Shaping a minibinder against a Fusarium ASCH domain protein

The starting design is a 66-residue minibinder, and the modelling cannot place it on its target with any confidence. That target is an ASCH domain-containing protein from Fusarium, and the sequence here may cover just one domain. Every structure and outcome below is a computed prediction, and none has been measured.

Target: MSPSKTRAERVETDVLLAIKPEHLANIISREKNHEYRKYRLKDGVSRLWLYETGSGGGRSSITHIAVIPSNTRHEPGSVPTEPFGIGNEDFNAGRKDSKYGYPILELYELVNPVTLNEMKTRWGMGGAPMGWQYVTSDLWEDRWGEDEQGGEKVKKLF

Starting design: MTEAELIAEIRRILSETPASELTPELIERVEALYDELFAKGGDYVPQMDYESGYYRLVRNEDDENQ

Structure prediction before any mutation:
């Protein structure tokens, strides 16, 4: 089926993913240093926009952006044994359902998180993400990257 | 459930309810079905169709055309 989406409306380096508050907290503390998923993100994807789910007291918002390598897609057995990280040994031993691991190189916190309501009303998103989705260019320009007005959009945590 | 039955049930739920109306209970149900499908070797992922406002279950590595 030919795609009906326009390529000018998405940023092919950036994808939106949901994450539970506990797992996000572990990334923030650096106890978790890889993200593990069932799917392979295309080479060139280098930023994960993290939607913190509402379960367990989470914010139901896009709150952080993680930078990953554009080409490293670890398969079980290839995650380095050091430094230790939550899930790394299980992944390498084939004990996780995940097929791909993404090293987390940097983490940014959005100065202004994107709530679920804003996602729906302003950014044309139907709801909380399942699977993965490319970030649209309008959202990307609004919350990331280029310093159009001199103001900070993100705070680097590491 | 068979792989085909899992795919059909996930697609039914996703086609009947816009993403904005999926309750946490329905999301949990879809995710449980998806996990079972994946365990049976079904290489699929839910993806948002921005134009329709619905999720679709697509084969992994398809380039989000739905």
């Amino acid at each position: 089926m030919s795609p009906s989406k326009t390529r000018a409306e998405r940023v092919e380096t950036d994808v939106l993913l949901a994450i539970k508050p506990e797992h996000l907290a572990n990334i923030i503390s650096r106890e978790k240093n890889h993200e593990y998923r069932k799917y392979r993100l295309k080479d060139g994807v280098s930023r994960l926009w993290l939607y913190e789910t509402g379960s367990g007291g989470g914010r139901s918002s896009i709150t952080h952006i993680a930078v990953i390598p554009s080409n490293t897609r670890h398969e079980p057995g290839s995650v380095p044994t050091e430094p230790f990280g939550i899930g790394n040994e299980d992944f390498n031993a084939g004990r996780k359902d995940s097929k791909y691991g993404y090293p987390i190189l940097e983490l940014y916190e959005l100065v202004n998180p994107v709530t679920l309501n804003e996602m729906k009303t302003r950014w044309g998103m139907g709801g909380a993400p399942m699977g993965w989705q490319y970030v649209t260019s309008d959202l990307w320009e609004d919350r990331w990257g280029e310093d159009e007005q001199g103001g900070e959009k993100v705070k680097k945590l590491f | 459930m068979t792989e085909a039955e899992l795919i059909a049930e996930i697609r039914r739920i996703l086609s009947e309810t816009p993403a904005s109306e999926l309750t946490p209970e329905l999301i949990e149900r879809v995710e449980a079905l998806y996990d079972e499908l994946f365990a049976k070797g079904g290489d699929y992922v839910p993806q948002m169709d921005y134009e329709s406002g619905y999720y679709r279950l697509v084969r992994n590595e398809d380039d989000e055309n739905q």

Each variant makes an edit to the incumbent, the best binder so far, and is compared with it. An edit is carried forward only if its variant ranks better.

Problem: Binder Glu61, in the third helix, has no contacts that can be assigned while the pose is uncertain. What does Glu61Arg do?

Solution: The variant ranks better and becomes the incumbent. Arg61 rests against target Arg40. Both are positively charged, so simple attraction between them cannot explain the gain.

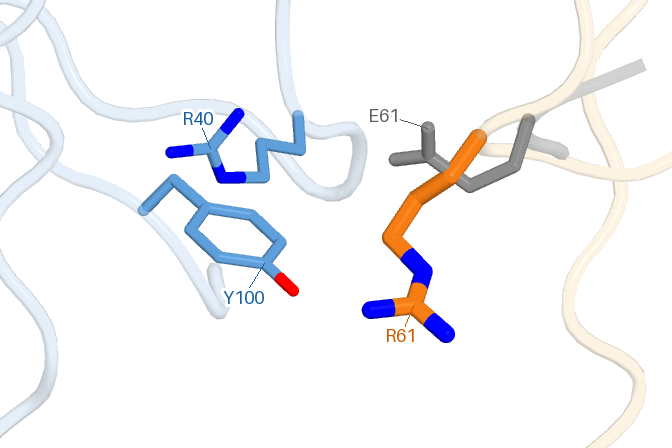
Glu61Arg, with the old side chain in gray, the new one in orange, and target Arg40 and Tyr100 in blue. Dashes in these pictures mark polar contacts in a single prediction; the text follows the consensus of the predictions, so the two can differ.

Problem: Binder Tyr50, in a loop, lies against target Met125 and Thr136 and hydrogen-bonds to target Gln133. How does Tyr50Ala fare?

Solution: Predicted binding is weaker. Alanine makes no lasting contact and the binder shifts, separating its Val45, Met48 and Asn60 from target Gly131, Gln133 and Tyr39, respectively. The tyrosine probably anchors the pose with its ring and hydroxyl.

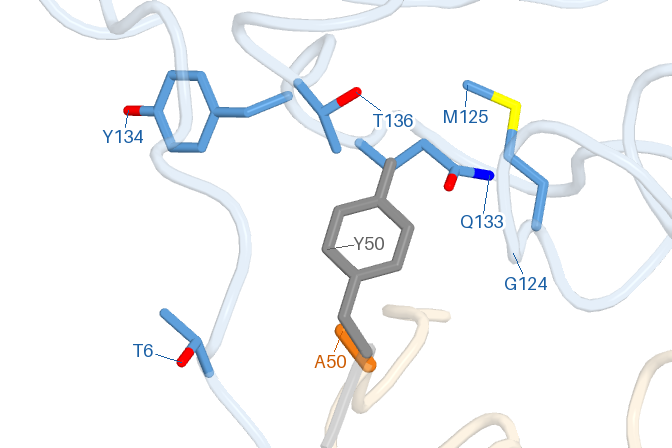
Tyr50Ala, with target residues including Met125, Gln133 and Thr136.

Problem: Binder Asp43, also in a loop, just grazes target Lys99. What follows from Asp43Tyr?

Solution: It ranks worse, and the binder can no longer be placed reliably. A small acidic residue may suit the nearby lysine better than a bulky ring does.

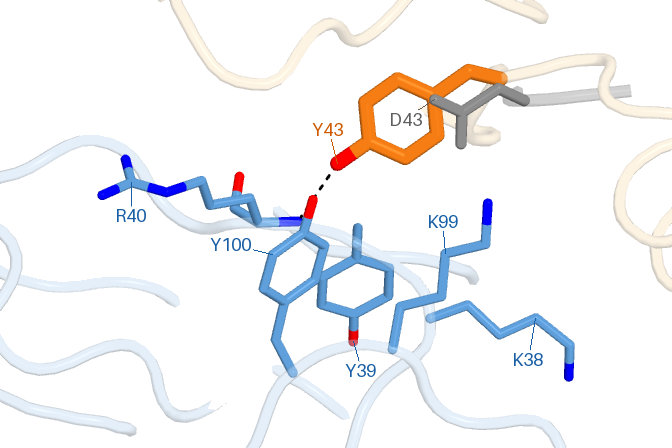
Asp43Tyr, with target Lys38, Tyr39, Arg40, Lys99 and Tyr100.

Problem: In the binder's first strand, Met48 touches target Gly126 and Gln133. What is the effect of Met48Tyr?

Solution: The edit is predicted to stabilize the complex and joins Glu61Arg in the incumbent. Tyr48 keeps both contacts, extends over target Gly124 and Met125, and hydrogen-bonds to the target backbone at Gly124 and Gly126. Glycines leave the backbone accessible, which likely suits a flat ring with a polar tip.

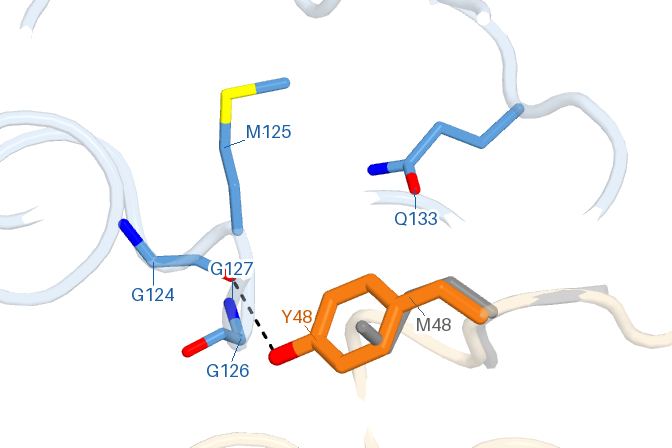
Met48Tyr, with target Gly124 through Gly127 and Gln133.

Problem: Binder Phe38, in the second helix, sits against target Lys38 and Lys99. How does Phe38Ile compare?

Solution: The variant ranks worse. Isoleucine retains only target Lys38, and target Met130 loses its contact with binder Ile27 and its hydrogen bond with binder Tyr55. Binder Asn60 gains a hydrogen bond to the backbone of target Arg40, but this apparently cannot make up for the shorter side chain's reach.

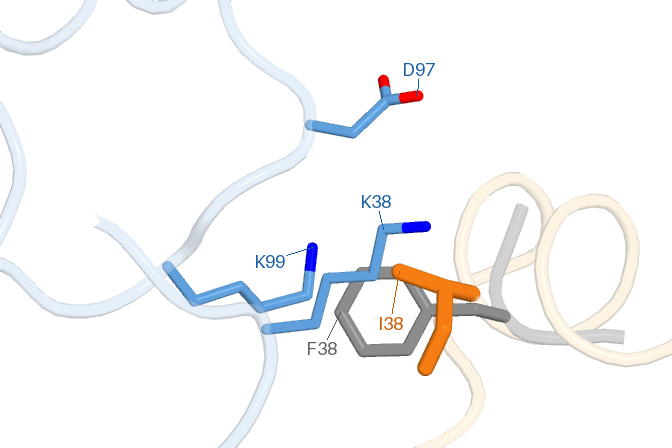
Phe38Ile, with target Lys38, Asp97 and Lys99.

Problem: On the same binder helix, Glu31 leans on target Met130. What happens with Glu31Trp?

Solution: Predicted binding weakens. Tryptophan still meets target Met130, but binder Val30 no longer does, while a backbone hydrogen bond appears between binder Ser20 and target Gly126. The large ring may disturb the fit around the methionine.

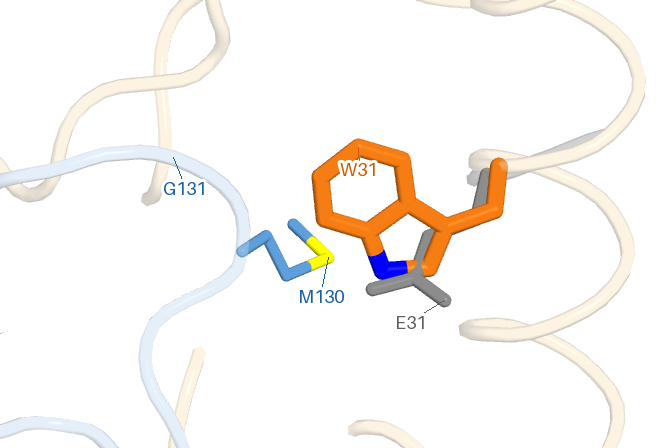
Glu31Trp, with target Met130 and Gly131.

Problem: Binder Gln47, in the first strand, lies against target Trp132 and hydrogen-bonds to its backbone. Where does Gln47Phe rank?

Solution: It ranks far worse. Phenylalanine touches the tryptophan too, but the hydrogen bond is gone, suggesting that the polar link is what matters here.

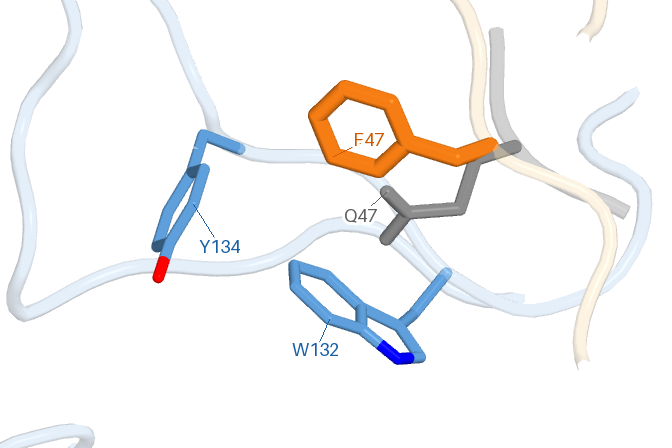
Gln47Phe, with target Trp132 and Tyr134.

Problem: Binder Leu22, in a loop, makes only glancing contact with target Met130. What comes of Leu22Ile?

Solution: The ranking is about the same, so the incumbent stays. Isoleucine brushes the methionine just as lightly, which may explain the tolerance. Binder Tyr55 loses its hydrogen bond to the backbone of target Met130 at no evident cost.

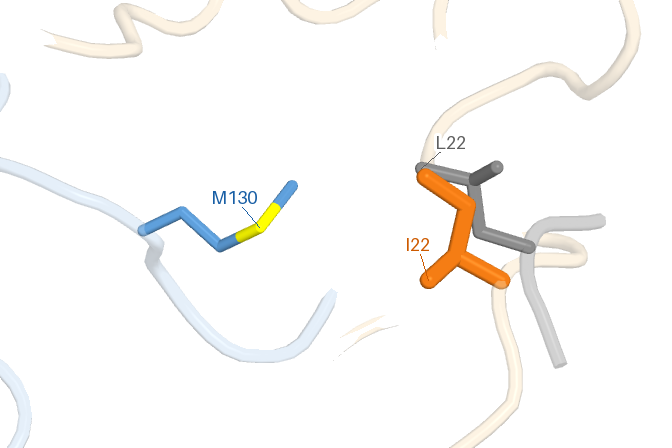
Leu22Ile, with target Met130.

Problem: Binder Pro46, in the first strand, nestles against target Met130. What does Pro46Ala do?

Solution: It is predicted to destabilize the complex. Alanine keeps the contact, and the backbones of binder Ser20 and target Gly126 form a hydrogen bond. However, binder Val30 leaves target Met130, and binder Gln47 loses its hydrogen bond to target Trp132. Proline's rigidity plausibly holds the neighbouring glutamine in position.

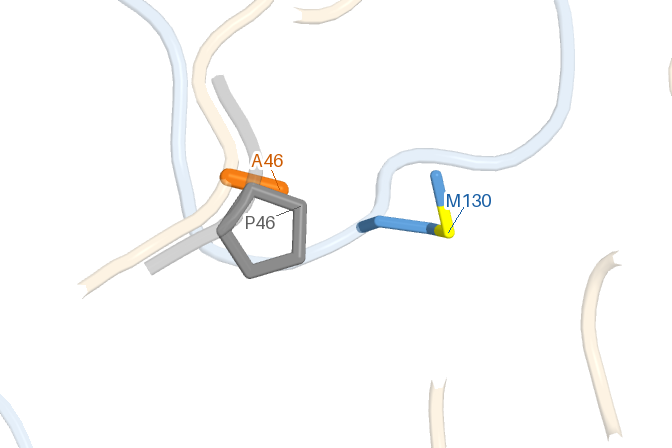
Pro46Ala, with target Met130.

Problem: Binder Phe38 spans target Lys38 and Lys99 from the second helix. How does Phe38Lys fare?

Solution: Predicted binding is far weaker, and no dependable pose emerges. A likely reason is that the edit removes a broad ring and puts a positive charge beside two lysines.

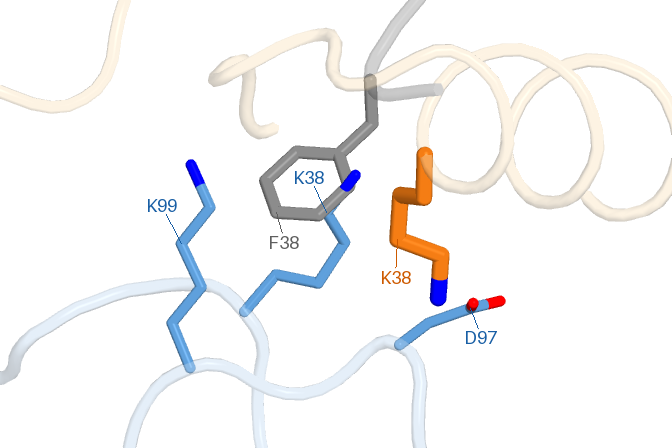
Phe38Lys, with target Lys38, Asp97 and Lys99.

Problem: Binder Asp63, in the third helix, has no consistent contact with the target. What is the effect of Asp63Ala?

Solution: The variant ranks far better and becomes the incumbent, now Met48Tyr/Glu61Arg/Asp63Ala. Alanine only skims target Trp132, but binder Phe38 gains contact with target Asp97, and the backbone of binder Gln66 hydrogen-bonds to target Arg10. The benefit may be indirect: alanine favors a helix more than aspartate does and could steady this end of the binder.

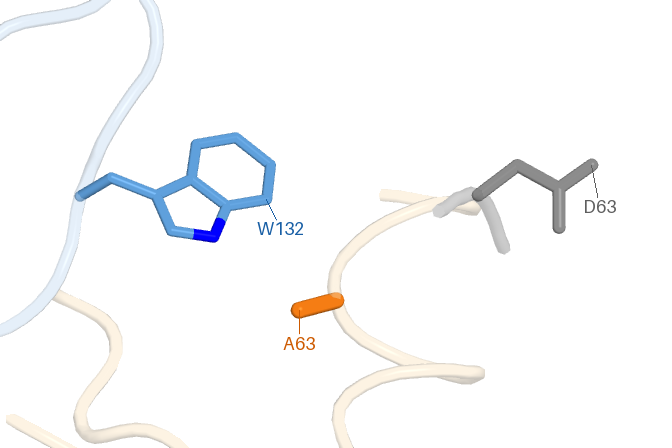
Asp63Ala, with target Trp132 and the old binder laid onto the new pose.

Problem: Binder Ala19, in a loop, sits against target Gly126. What happens with Ala19Lys?

Solution: It ranks far worse, and the binder's placement becomes uncertain. There may be too little room for a long, charged side chain so close to the target backbone.

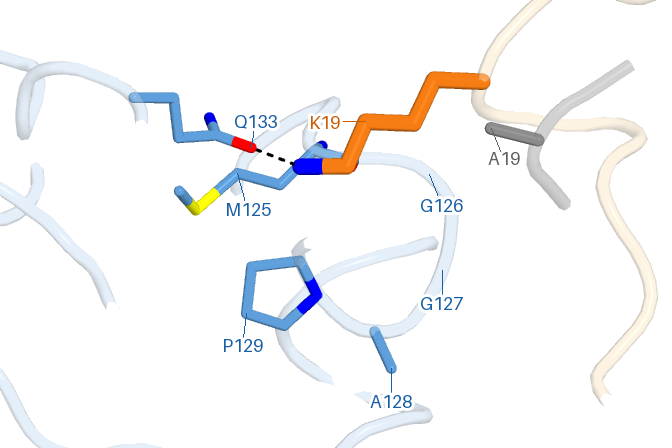
Ala19Lys, with target Met125 through Pro129 and Gln133.

Problem: Binder Phe38 now touches target Asp97 as well as Lys38 and Lys99. How does Phe38Ile do in this setting?

Solution: Predicted binding is far weaker. Isoleucine again reaches only target Lys38. Binder Ile27 and Glu31 come away from target Met130, and binder Ser20 loses its hydrogen bond to target Lys120. The ring seems to help seat the whole helix.

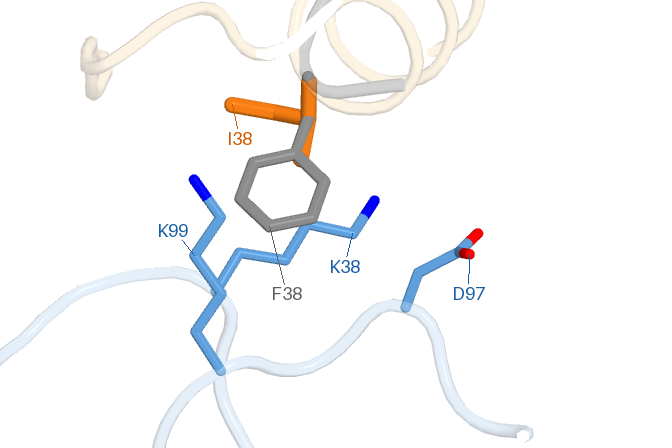
Phe38Ile, shown beside target Lys38, Asp97 and Lys99.

Problem: Binder Glu64, in the third helix, lightly brushes target Arg40, Lys42 and Trp132. Where does Glu64Tyr rank?

Solution: It is roughly level with the incumbent and is not kept. Tyrosine lies against target Arg40 and Trp132 and hydrogen-bonds to that arginine's backbone, while binder Ser20 settles against target Lys120. The contacts do not explain why these additions bring no gain.

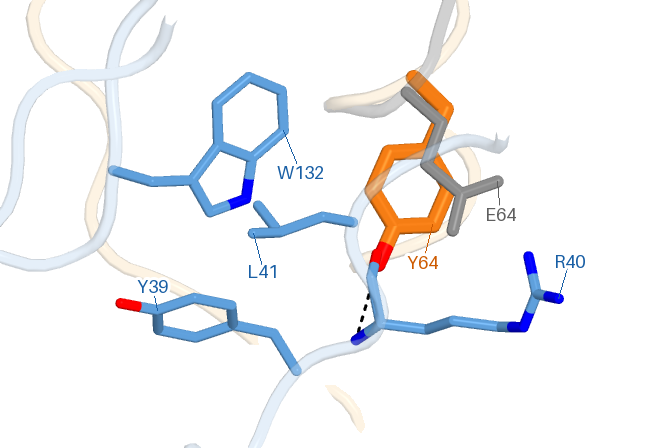
Glu64Tyr, with target Tyr39, Arg40, Leu41 and Trp132.

Problem: Gln66, at the binder's tail, hydrogen-bonds through its backbone to target Arg10. What follows from Gln66Asp?

Solution: The variant ranks worse. A salt bridge to the same arginine replaces the hydrogen bond. At a chain end, that charge pair may not repay the cost of shedding water and losing mobility.

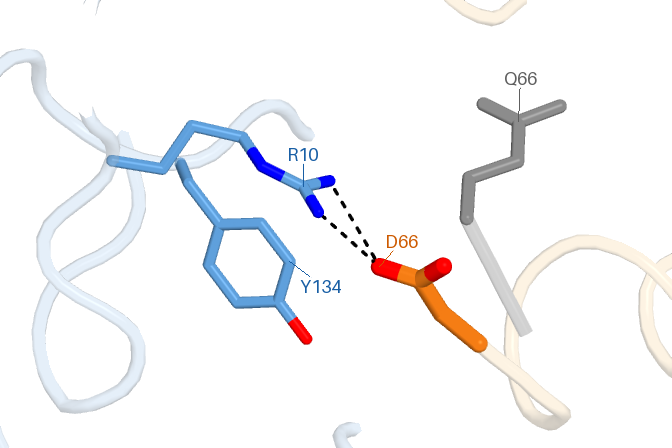
Gln66Asp, with target Arg10 and Tyr134 and the old binder laid onto the new pose.

Problem: Binder Glu3, in the first helix, makes no sustained contact with the target. What does Glu3Ile do?

Solution: Predicted binding is essentially unchanged, and the incumbent stands. Isoleucine finds no regular partner either, although binder Ser20 gains packing against target Lys120. The position appears to lie outside the interface.

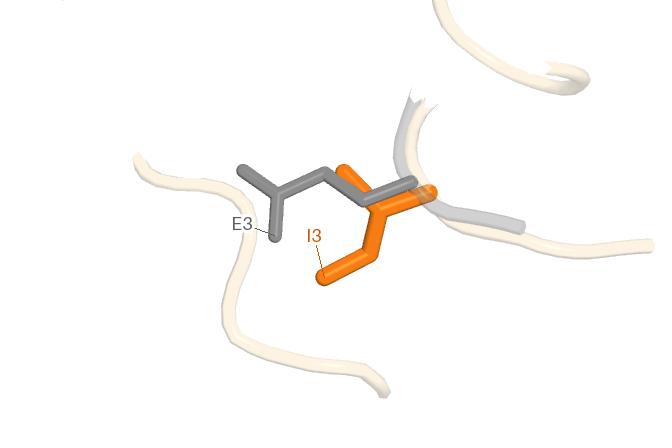
Glu3Ile, with no target residue near enough to draw.

Problem: Binder Asp35, in the second helix, forms a salt bridge with target Lys38. How does Asp35Leu compare?

Solution: The edit is predicted to destabilize the complex greatly, and the pose is no longer well defined. Leucine cannot pair with the lysine's charge, so the salt bridge probably helps locate the binder.

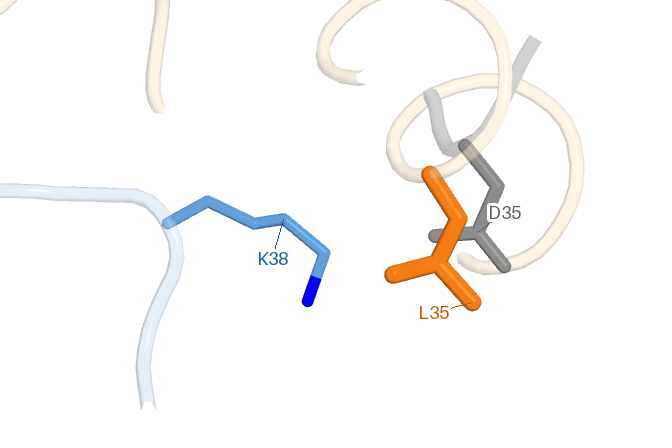
Asp35Leu, with target Lys38.

Problem: Binder Glu31, in the second helix, still rests on target Met130. What comes of Glu31Tyr?

Solution: It ranks far worse. Tyrosine touches target Ala18, Thr53 and Met130 and hydrogen-bonds to the backbone of target Pro129. Meanwhile, target Gly124 loses its hydrogen bond with binder Tyr48 and its contact with binder Tyr50, and binder Gln66 loses its bond to target Arg10. As with tryptophan, fitting a ring here seems to cost contacts elsewhere.

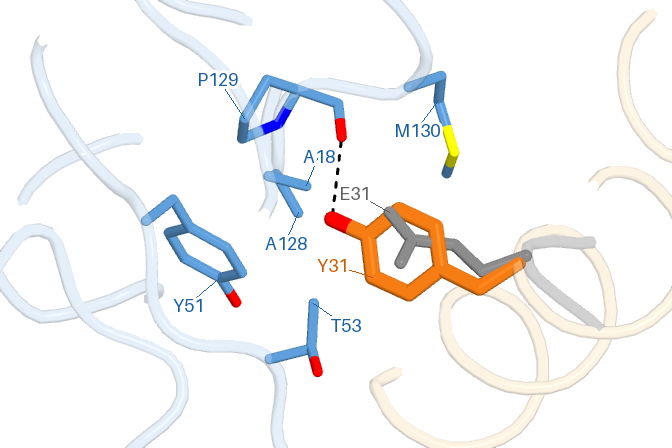
Glu31Tyr, with target residues including Ala18, Thr53, Pro129 and Met130, and the old binder laid onto the new pose.

Problem: Binder Val45, in the first strand, contacts target Tyr39. What is the effect of Val45Ile?

Solution: The ranking hardly moves, so valine stays. Isoleucine reaches target Gly131 as well as Tyr39, and binder Ser20 gains packing against target Lys120, while binder Gln47 loses its packing against target Trp132. These changes may simply cancel.

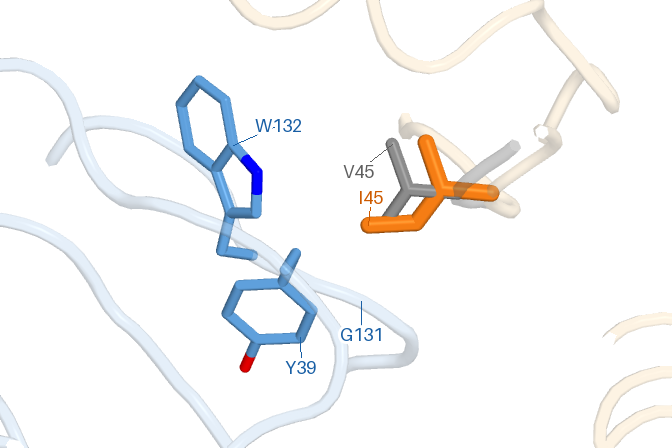
Val45Ile, with target Tyr39, Gly131 and Trp132.

The best design overall is Met48Tyr/Glu61Arg/Asp63Ala. It ranks far better than the start and has a confidently predicted interface.

Final design: MTEAELIAEIRRILSETPASELTPELIERVEALYDELFAKGGDYVPQYDYESGYYRLVRNRDAENQ

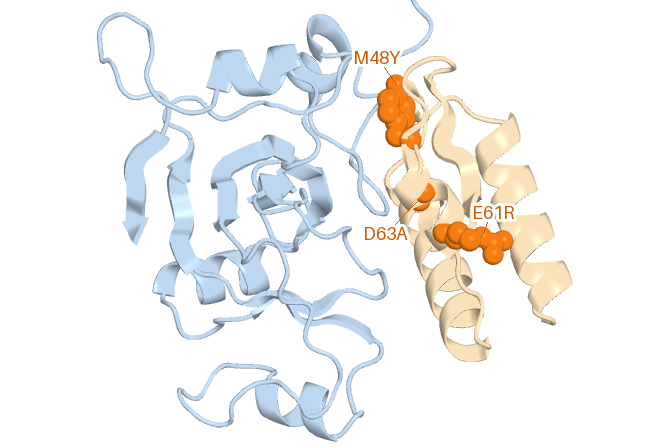
The whole final complex, with the target in pale blue, the binder in pale orange, and the side chains of Met48Tyr/Glu61Arg/Asp63Ala as orange spheres.

The predictions favor a binder that wraps the target loop from Gly124 to Thr136. Binder Ile27, Val30, Glu31, Pro46 and Tyr55 surround target Met130 with largely nonpolar packing. Binder Gln47, Tyr48, Tyr50 and Tyr55 each combine packing with hydrogen bonding to the loop's backbone, and the variants favor glutamine at 47 and tyrosine at 48 and 50. A small residue is preferred at binder position 19, and a rigid proline at 46.

Around target Lys38, the predictions favor an acid at binder position 35 and an aromatic ring at 38, with binder Tyr34 alongside and either valine or isoleucine at 45. In the binder's third helix they prefer arginine at 61 and alanine at 63 to the original acids, though neither is a firm contact in the final complex.

The binder edits to avoid, on these predictions, are large rings at 31 or 43, lysine at 19 or 38, isoleucine at 38, alanine at 46 or 50, aspartate at 66, and nonpolar replacements for the polar links at 35 and 47. An added contact is best judged together with what happens to the rest of the interface.